# Building a minibinder for an integrase DNA-binding domain

What must a small helical protein offer to hold this surface? The target is the integrase DNA-binding domain-containing protein from Campylobacterales. Its site mixes a helix carrying both greasy and polar residues with a neighbouring strand and loops. A binder has to bury nonpolar side chains there without leaving charges and hydrogen-bonding groups unanswered.

Everything said here about structure or binding is computed; none of it has been measured at the bench.

Target sequence: MYIHTTQSLTDSDIEKAQPSHSNRKLYDENGLYLLIKTTGGKLWRLKYTYAGVEQSVTFGTYPTLSLSDARAICAQHHADIAQGVDPSHKRKALKQRAISDSL

Starting minibinder, 81 residues: SKKEEAKRGKAFRDVLNSLIEMYSPKAAKRVIYFMRKEAEKAGDKVRLKAIDEVVKNNPEFGKEFEKHRKKMEAKEAAAAQ

In silico complex, binder last:
């Protein structure tokens, strides 16, 4: 019998997780993780490598984005990276727009 | 309650609009199509309504989304034979 040693999150894991005195990370696969802030906020983040540099990007919050939603977004980030598109480039554009709106 | 459903729907719409602005139309349509299929499987009427409203209220994205949906439905129909 072939044994798989795959580690991935479940909805139960996320629901059971409690905030702590420091930020916690709950890892899924393919660079996806949930960051649990000391304040209790739950952020979806992707850790990835682009042009030889390791980066992370926040793309939403739990439970507004479910585990399955986060996985779909993660897959799209990886598809974009494979085509030479940096997810942080779009985040830069949104940040620039927010600065303009605030002026 | 209706109040809680409206709040959840608005929060989800805000996320959808953010995705449309963050990603190219090609990327956003794929992700939001997946979300719609998951909402269908879950019977989540609040999410379904929110997605359909965003598709309707964003014409450029909506055209790409509907094109993608029809393509995926054709693939699913072929696979079910």
């Amino acid at each position: 019998m072939y044994i798989h040693t795959t580690q991935s999150l479940t909805d139960s894991d996320i629901e059971k997780a409690q905030p702590s005195h420091s930020n916690r990370k709950l890892y899924d696969e393919n660079g996806l993780y949930l960051l649990i802030k000391t304040t209790g906020g739950k952020l979806w983040r992707l850790k990835y490598t682009y042009a030889g540099v390791e980066q992370s990007v926040t793309f939403g919050t739990y439970p507004t984005l479910s585990l399955s939603d986060a996985r779909a977004i993660c897959a799209q980030h990886h598809a974009d990276i494979a085509q030479g598109v940096d997810p942080s480039h779009k985040r830069k554009a949104l940040k620039q727009r927010a600065i303009s709106d605030s002026l | 309650s209706k109040k809680e459903e409206a709040k959840r729907g608005k929060a989800f719409r805000d996320v959808l609009n953010s995705l449309i602005e963050m990603y190219s139309p090609k990327a956003a349509k794929r992700v939001i199509y997946f979300m719609r299929k998951e909402a269908e499987k879950a019977g989540d009427k609040v999410r379904l309504k929110a997605i359909d409203e965003v598709v309707k209220n964003n014409p450029e994205f909506g055209k790409e989304f509907e094109k993608h949906r029809k393509k995926m439905e054709a693939k699913e129909a072929a696979a079910a034979q």

On the target, I73 and A72 offer nonpolar helix surface beside D69, Q76, H77 and D80, while F59 lies on a strand and T64 and L65 on a loop. The starting binder answers mainly with its helices 1 and 2, plus R47 from helix 3.

## S18→N / E21→A

What happens when two polar positions on binder helix 1 change together, S18→N and E21→A? The variant ranks about the same, so the starting design remains the incumbent. E21 forms a salt bridge with target R97; A21 gives that up and packs on L94 instead. N18 only grazes R91 and L94. The new nonpolar contact may offset the lost charge pair.

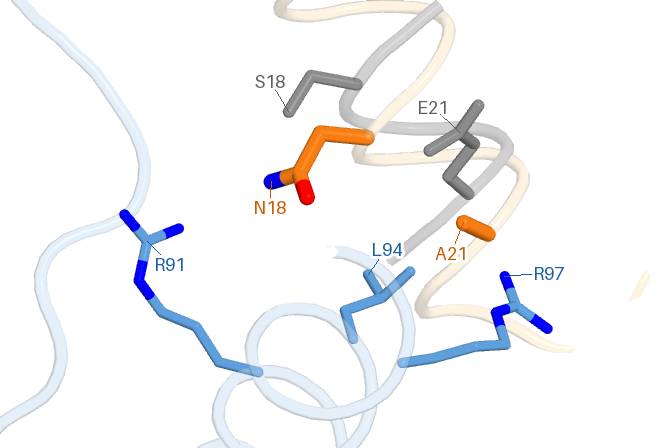
Close-up of S18→N and E21→A with target R91, L94 and R97 in blue, the old side chains gray and the new ones orange. Throughout, dashed lines are the polar contacts of just the one model drawn; the text counts only contacts that most of the models share.

## F12→R / R47→Y

Can helix 1 take F12→R while helix 3 takes R47→Y? Predicted affinity decreases sharply, and the incumbent stays. F12 makes only slight contact with T64 and D69, but R47 hydrogen-bonds to the backbone of T64 and forms a salt bridge with D69. The model finds no reliable placement for the variant. Losing the positive charge opposite D69 is a likely factor, though the mutations are not separated.

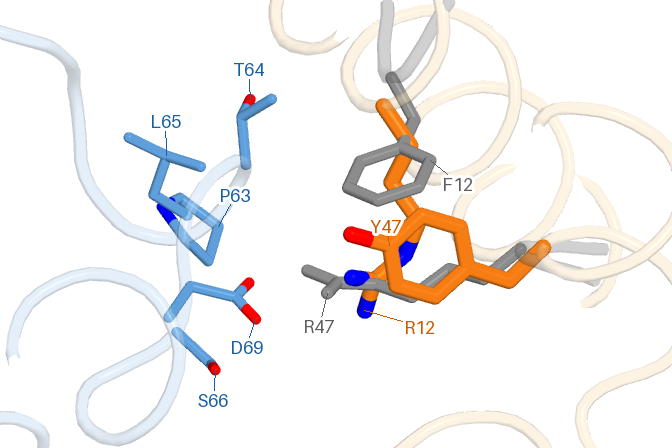
Close-up of F12→R and R47→Y, laid onto the earlier design's pose, with target P63, T64, L65, S66 and D69.

## A27→E / M35→I

How does helix 2 respond to A27→E together with M35→I? The variant ranks far worse and is set aside. In the incumbent, A27 packs on Q76, and M35 packs on D69 and I73. Neither replacement has contacts that can be trusted, because the predicted pose is uncertain. A new negative charge near D80 may be unwelcome, but the pair leaves the cause open.

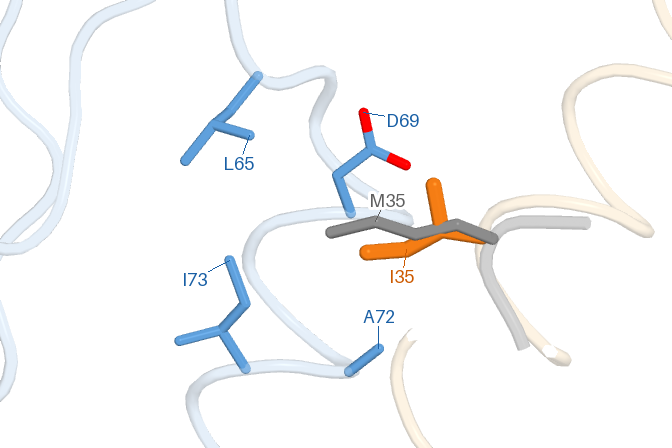
Close-up of M35→I with target L65, D69, A72 and I73.

## F12→L / A27→S

What if F12→L on helix 1 is joined by A27→S on helix 2? There is a large predicted gain, and both mutations carry forward into a new incumbent. L12 packs on T64, where F12 barely made contact. S27 still packs on Q76 and adds hydrogen bonds to Q76 and D80, a plausible benefit of its small polar side chain. Nearby, M22 gains F59, Y23 gains P87, and M35 exchanges I73 for L65. The two mutations' shares cannot be told apart.

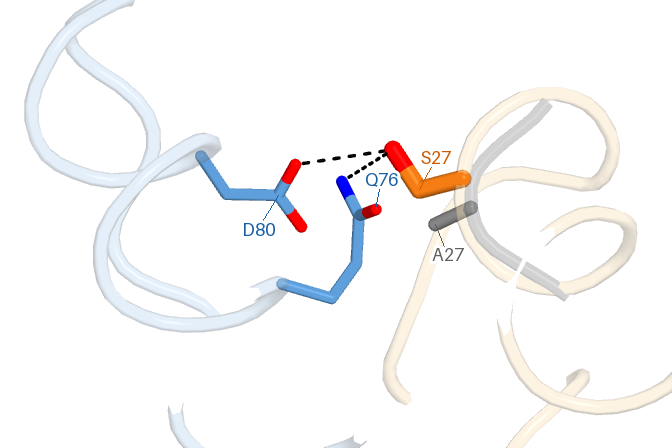
Close-up of A27→S with target Q76 and D80.

## L19→M / V31→E

Does the interface accept L19→M on helix 1 with V31→E on helix 2? Predicted affinity falls steeply; the incumbent is unchanged. L19 packs on I73, and V31 packs on I73 and Q76. The variant's own contacts cannot be read with confidence. Putting a charge where valine meets nonpolar I73 probably hurts, though L19→M may contribute too.

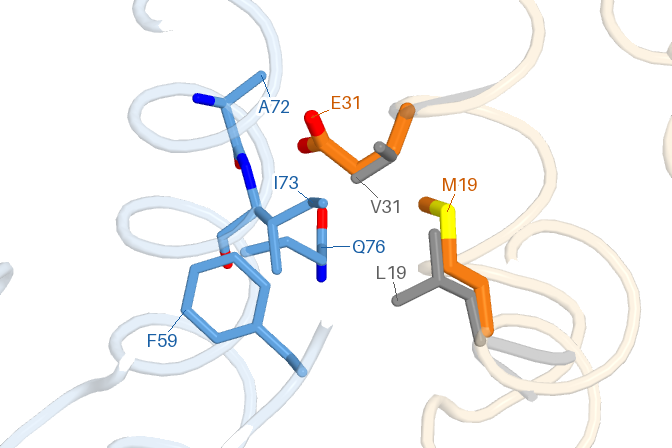
Close-up of L19→M and V31→E, laid onto the earlier design's pose, with target F59, A72, I73 and Q76.

## A11→V / R47→V

What follows from placing valine at two sites, A11→V on helix 1 and R47→V on helix 3? The result is a large predicted loss, and neither mutation is kept. A11 has only marginal contact with T64, whereas R47 holds both the T64 backbone and D69. Valine can supply neither a charge nor a side-chain hydrogen bond, which may explain the drop, although A11→V is not tested alone.

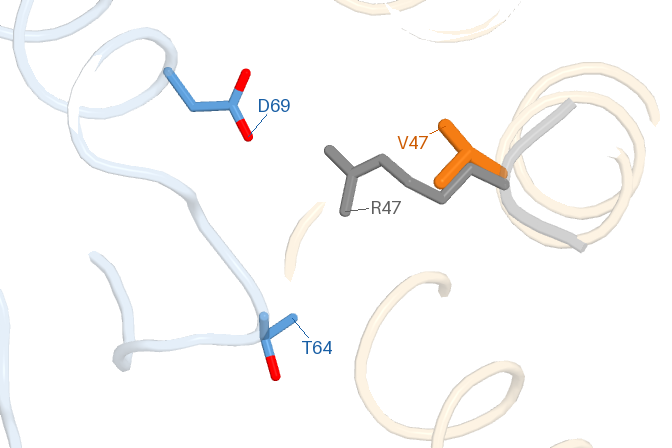
Close-up of R47→V, laid onto the earlier design's pose, with target T64 and D69.

## F34→I / M35→F

Can neighbouring helix 2 residues be reshaped by F34→I and M35→F? The variant ranks far worse, leaving the incumbent in place. F34 packs on S68 and A72, and M35 on L65 and D69. Both replacements remain nonpolar, so greasiness alone does not seem to be enough; size and shape may matter. With the predicted placement unreliable, the contacts cannot say which mutation does the damage.

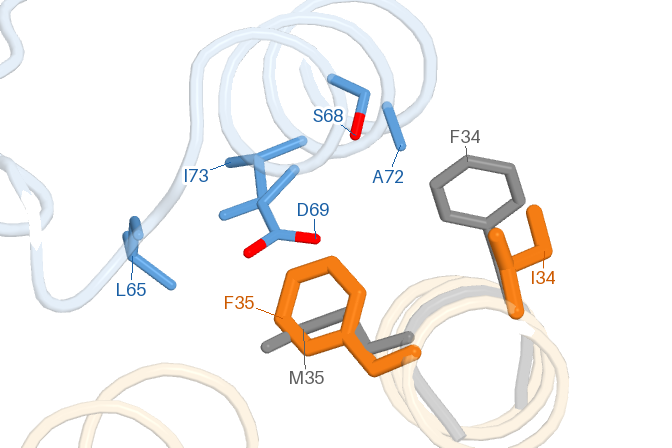
Close-up of F34→I and M35→F, laid onto the earlier design's pose, with target L65, S68, D69, A72 and I73.

## R8→K / F34→L

What does F34→L on helix 2 do alongside R8→K on helix 1? Predicted affinity decreases, plainly but not drastically, and the incumbent holds. F34's packing on S68 and A72 disappears, and L34 finds no lasting target contact. Leucine's lack of an aromatic ring may leave this patch poorly covered. Position 8 touches nothing steadily before or after, so the contacts point towards F34 without proving it.

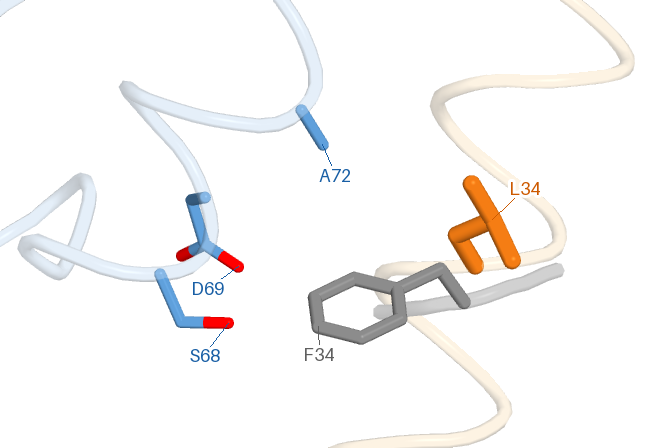
Close-up of F34→L with target S68, D69 and A72.

## L19→M / R47→T

How does L19→M fare on helix 1 when paired with R47→T on helix 3? Much worse: the variant drops far below the incumbent, which is retained. L19's packing on I73 and R47's links to T64 and D69 are both put at risk, and no dependable new pose replaces them. Threonine is polar but uncharged, so it cannot restore the salt bridge with D69. That may be part of the loss.

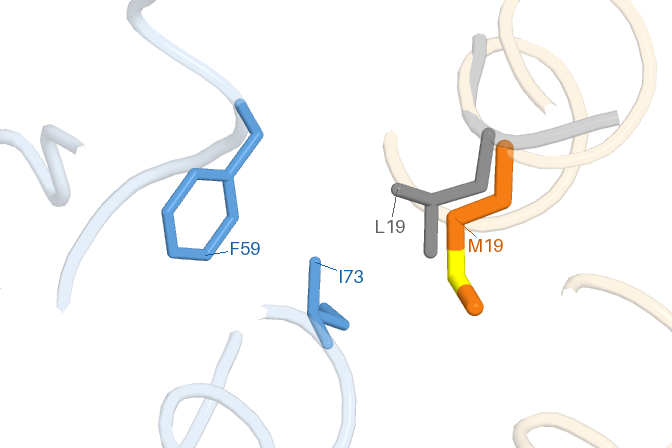
Close-up of L19→M, laid onto the earlier design's pose, with target F59 and I73.

## R8→Q / L19→F

Is there room on helix 1 for L19→F, accompanied by R8→Q? The model predicts a large loss, and the incumbent stands. F19 still packs on I73, just as L19 does, but M22 loses its packing on F59. The bulkier aromatic ring may disturb that neighbour. Position 8 again lacks steady target contact in either form, though its mutation is not isolated.

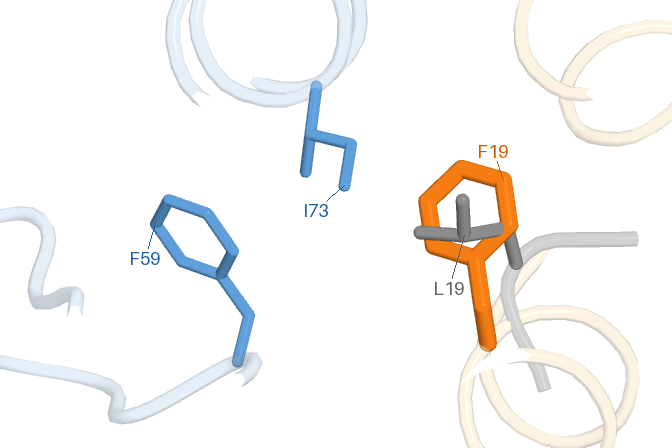
Close-up of L19→F with target F59 and I73.

## S27→I / F34→K

What becomes of helix 2 with S27→I and F34→K? The variant ranks far worse, so S27 and F34 remain. S27 hydrogen-bonds to Q76 and D80, while F34 packs on S68 and A72. No trustworthy arrangement emerges for the replacements. Isoleucine cannot make S27's side-chain hydrogen bonds, a likely handicap, but F34→K changes a second contact at the same time.

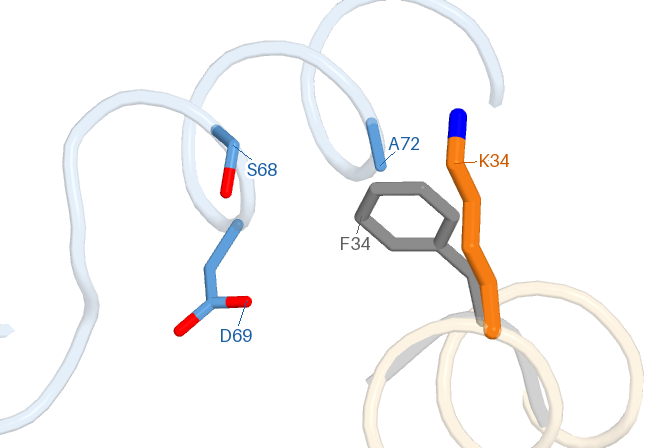
Close-up of F34→K, laid onto the earlier design's pose, with target S68, D69 and A72.

## S18→A / S27→L

What if both serines lose their hydroxyls, through S18→A on helix 1 and S27→L on helix 2? Predicted affinity decreases, and the incumbent keeps its place. S18's hydrogen bond to R91 and S27's to Q76 and D80 are gone. L27 packs on Q76 and H77, and Y23 gains F59, yet this extra packing apparently does not repay the lost polar contacts.

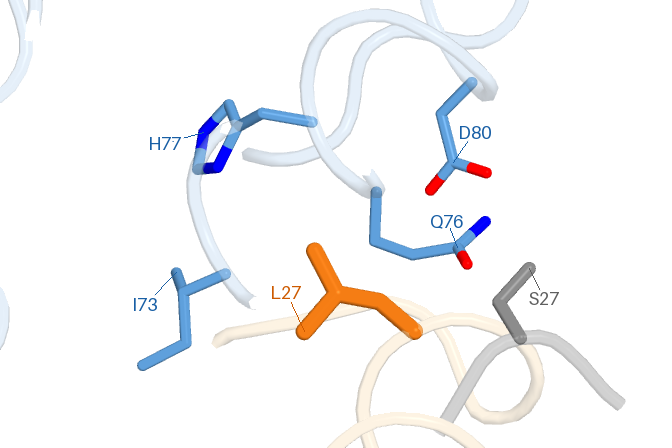
Close-up of S27→L with target I73, Q76, H77 and D80.

## V15→A / S18→N

How does helix 1 perform with V15→A and S18→N? The variant ranks better, and both mutations join the incumbent. A15 keeps packing on L65 but releases T64. N18 hydrogen-bonds to the backbone of F59 as well as to R91, and its amide may help by reaching both. M22 gains V57, while M35 loses L65 and R47 loses the T64 backbone, keeping its salt bridge with D69. Credit stays with the pair.

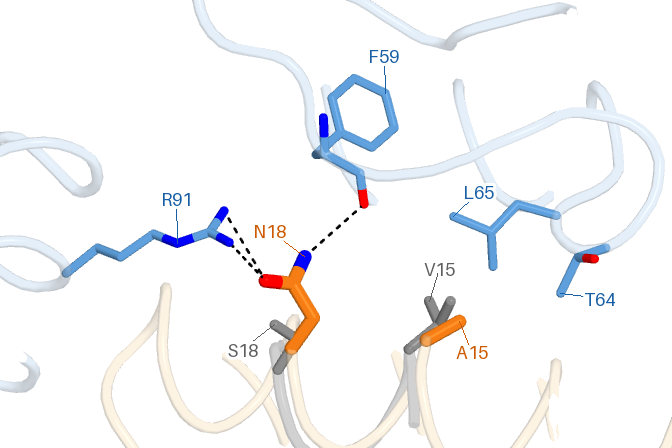
Close-up of V15→A and S18→N with target F59, T64, L65 and R91.

## E21→Y / R47→H

Can E21→Y on helix 1 be combined with R47→H on helix 3? The outcome is a steep predicted loss, and the incumbent is untouched. E21 now only brushes L94, while R47 bridges to D69. The variant's pose is too uncertain to show new contacts. Histidine carries a weaker positive charge than arginine, which may not satisfy D69, but the bulky tyrosine could also be at fault.

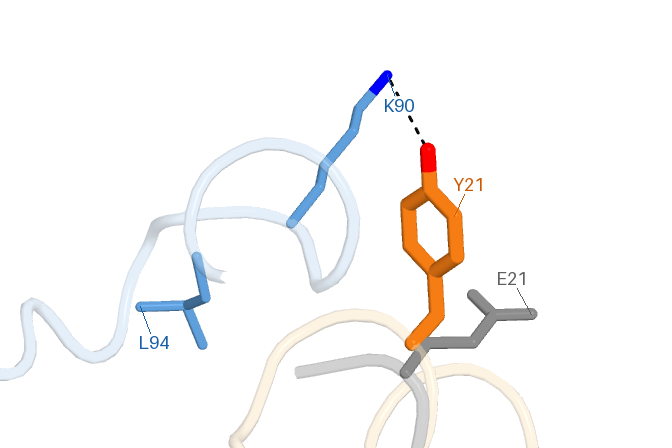
Close-up of E21→Y with target K90 and L94.

## L19→A / Y23→E

What happens with L19→A on helix 1 and Y23→E in the loop that follows? The variant ranks far worse and is not adopted. L19 packs on I73; Y23 packs on I73, H77 and P87 and hydrogen-bonds to H77. No confident placement survives the double mutation. Together the changes remove much nonpolar surface, a reasonable explanation that cannot be divided between them.

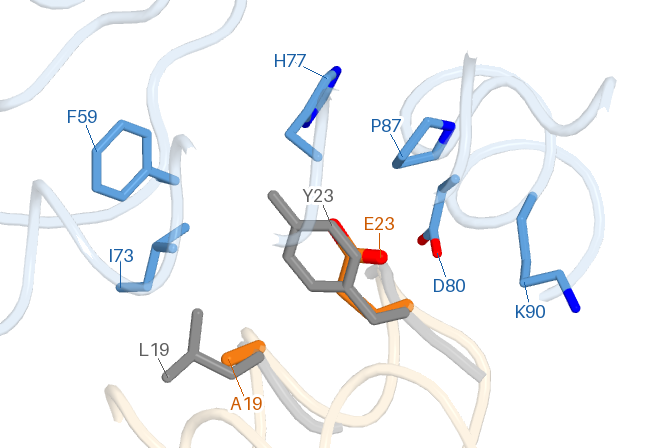
Close-up of L19→A and Y23→E, laid onto the earlier design's pose, with target F59, I73, H77, D80, P87 and K90.

## M22→F / Y23→I

Does exchanging side-chain types at M22→F on helix 1 and Y23→I in the loop matter? Overall, hardly: the variant ranks level with the incumbent, which is kept. F22 holds V57 and F59 and adds I73 and H77, but loses R91. I23 retains only H77. S24 gains hydrogen bonds to D80, and V31 reaches A72. These gains may roughly balance the contacts Y23 gives up.

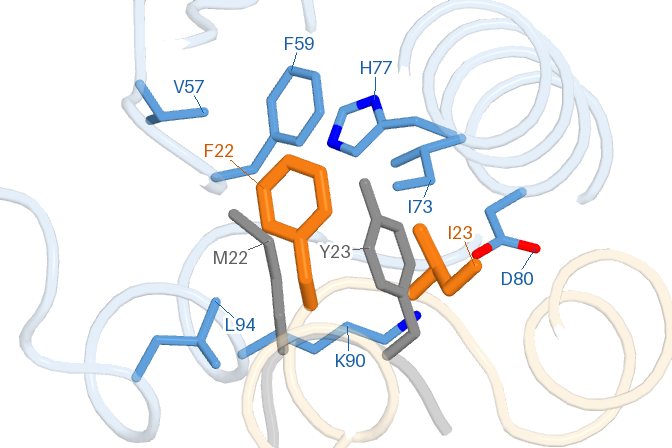
Close-up of M22→F and Y23→I with target V57, F59, I73, H77, D80, K90 and L94.

## Y23→F / S24→E

What do adjacent loop mutations Y23→F and S24→E bring? A predicted gain, and both enter the incumbent. F23 keeps I73 and H77, adds Q76, and makes a backbone hydrogen bond to K90, but gives up P87 and the side-chain hydrogen bond to H77. E24 forms a salt bridge with K90 where S24 barely made contact; that opposite charge is a likely advantage. M22 trades V57 for H77. The pair is not separated.

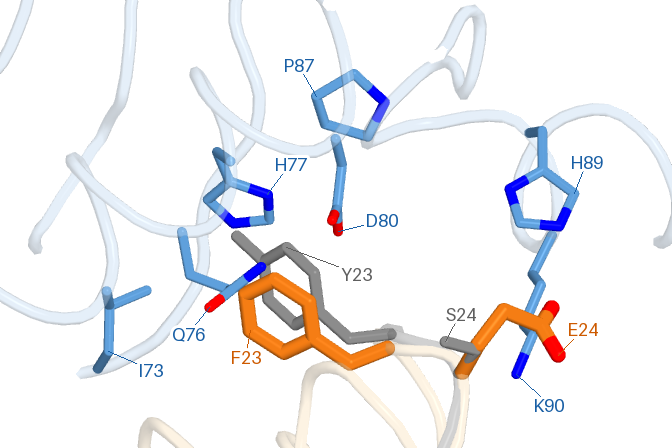
Close-up of Y23→F and S24→E with target I73, Q76, H77, D80, P87, H89 and K90.

## The best design and what this target wants

The overall best is this last incumbent, carrying F12→L, V15→A, S18→N, Y23→F, S24→E and A27→S. It ranks far better than the starting design.

Final sequence: SKKEEAKRGKALRDALNNLIEMFEPKSAKRVIYFMRKEAEKAGDKVRLKAIDEVVKNNPEFGKEFEKHRKKMEAKEAAAAQ

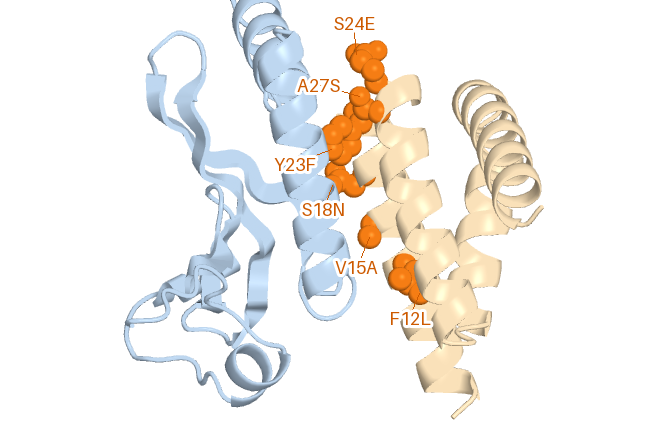
The whole final complex, with the target pale blue, the binder pale orange and the side chains that differ from the start shown as orange spheres.

What do the predictions favor? A nonpolar core comes first: L19 and V31 against I73, F34 against S68 and A72, and M35 beside D69. Every replacement tried at these positions ranks worse, but always with a partner mutation, so their individual importance remains an inference. Leucine at 19 looks safer than methionine, phenylalanine or alanine, and an aromatic at 34 safer than isoleucine, leucine or lysine.

Charge belongs where the target answers it. R47 faces D69, and every variant without this arginine falls sharply, again always in company. E24 suits K90, whereas a glutamate at 27 or 31 appears only in variants that fare far worse.

Small polar side chains suit two places: S27 for Q76 and D80, and N18 for the backbone of F59. Asparagine at 18 is no guarantee, since its first pairing changes little. Position 23 favors nonpolar surface near H77: phenylalanine appears in a gain and isoleucine in a neutral result, while glutamate accompanies a large loss. Above all, the predictions advise against trading a matched polar contact for grease alone, or burying a charge with no partner.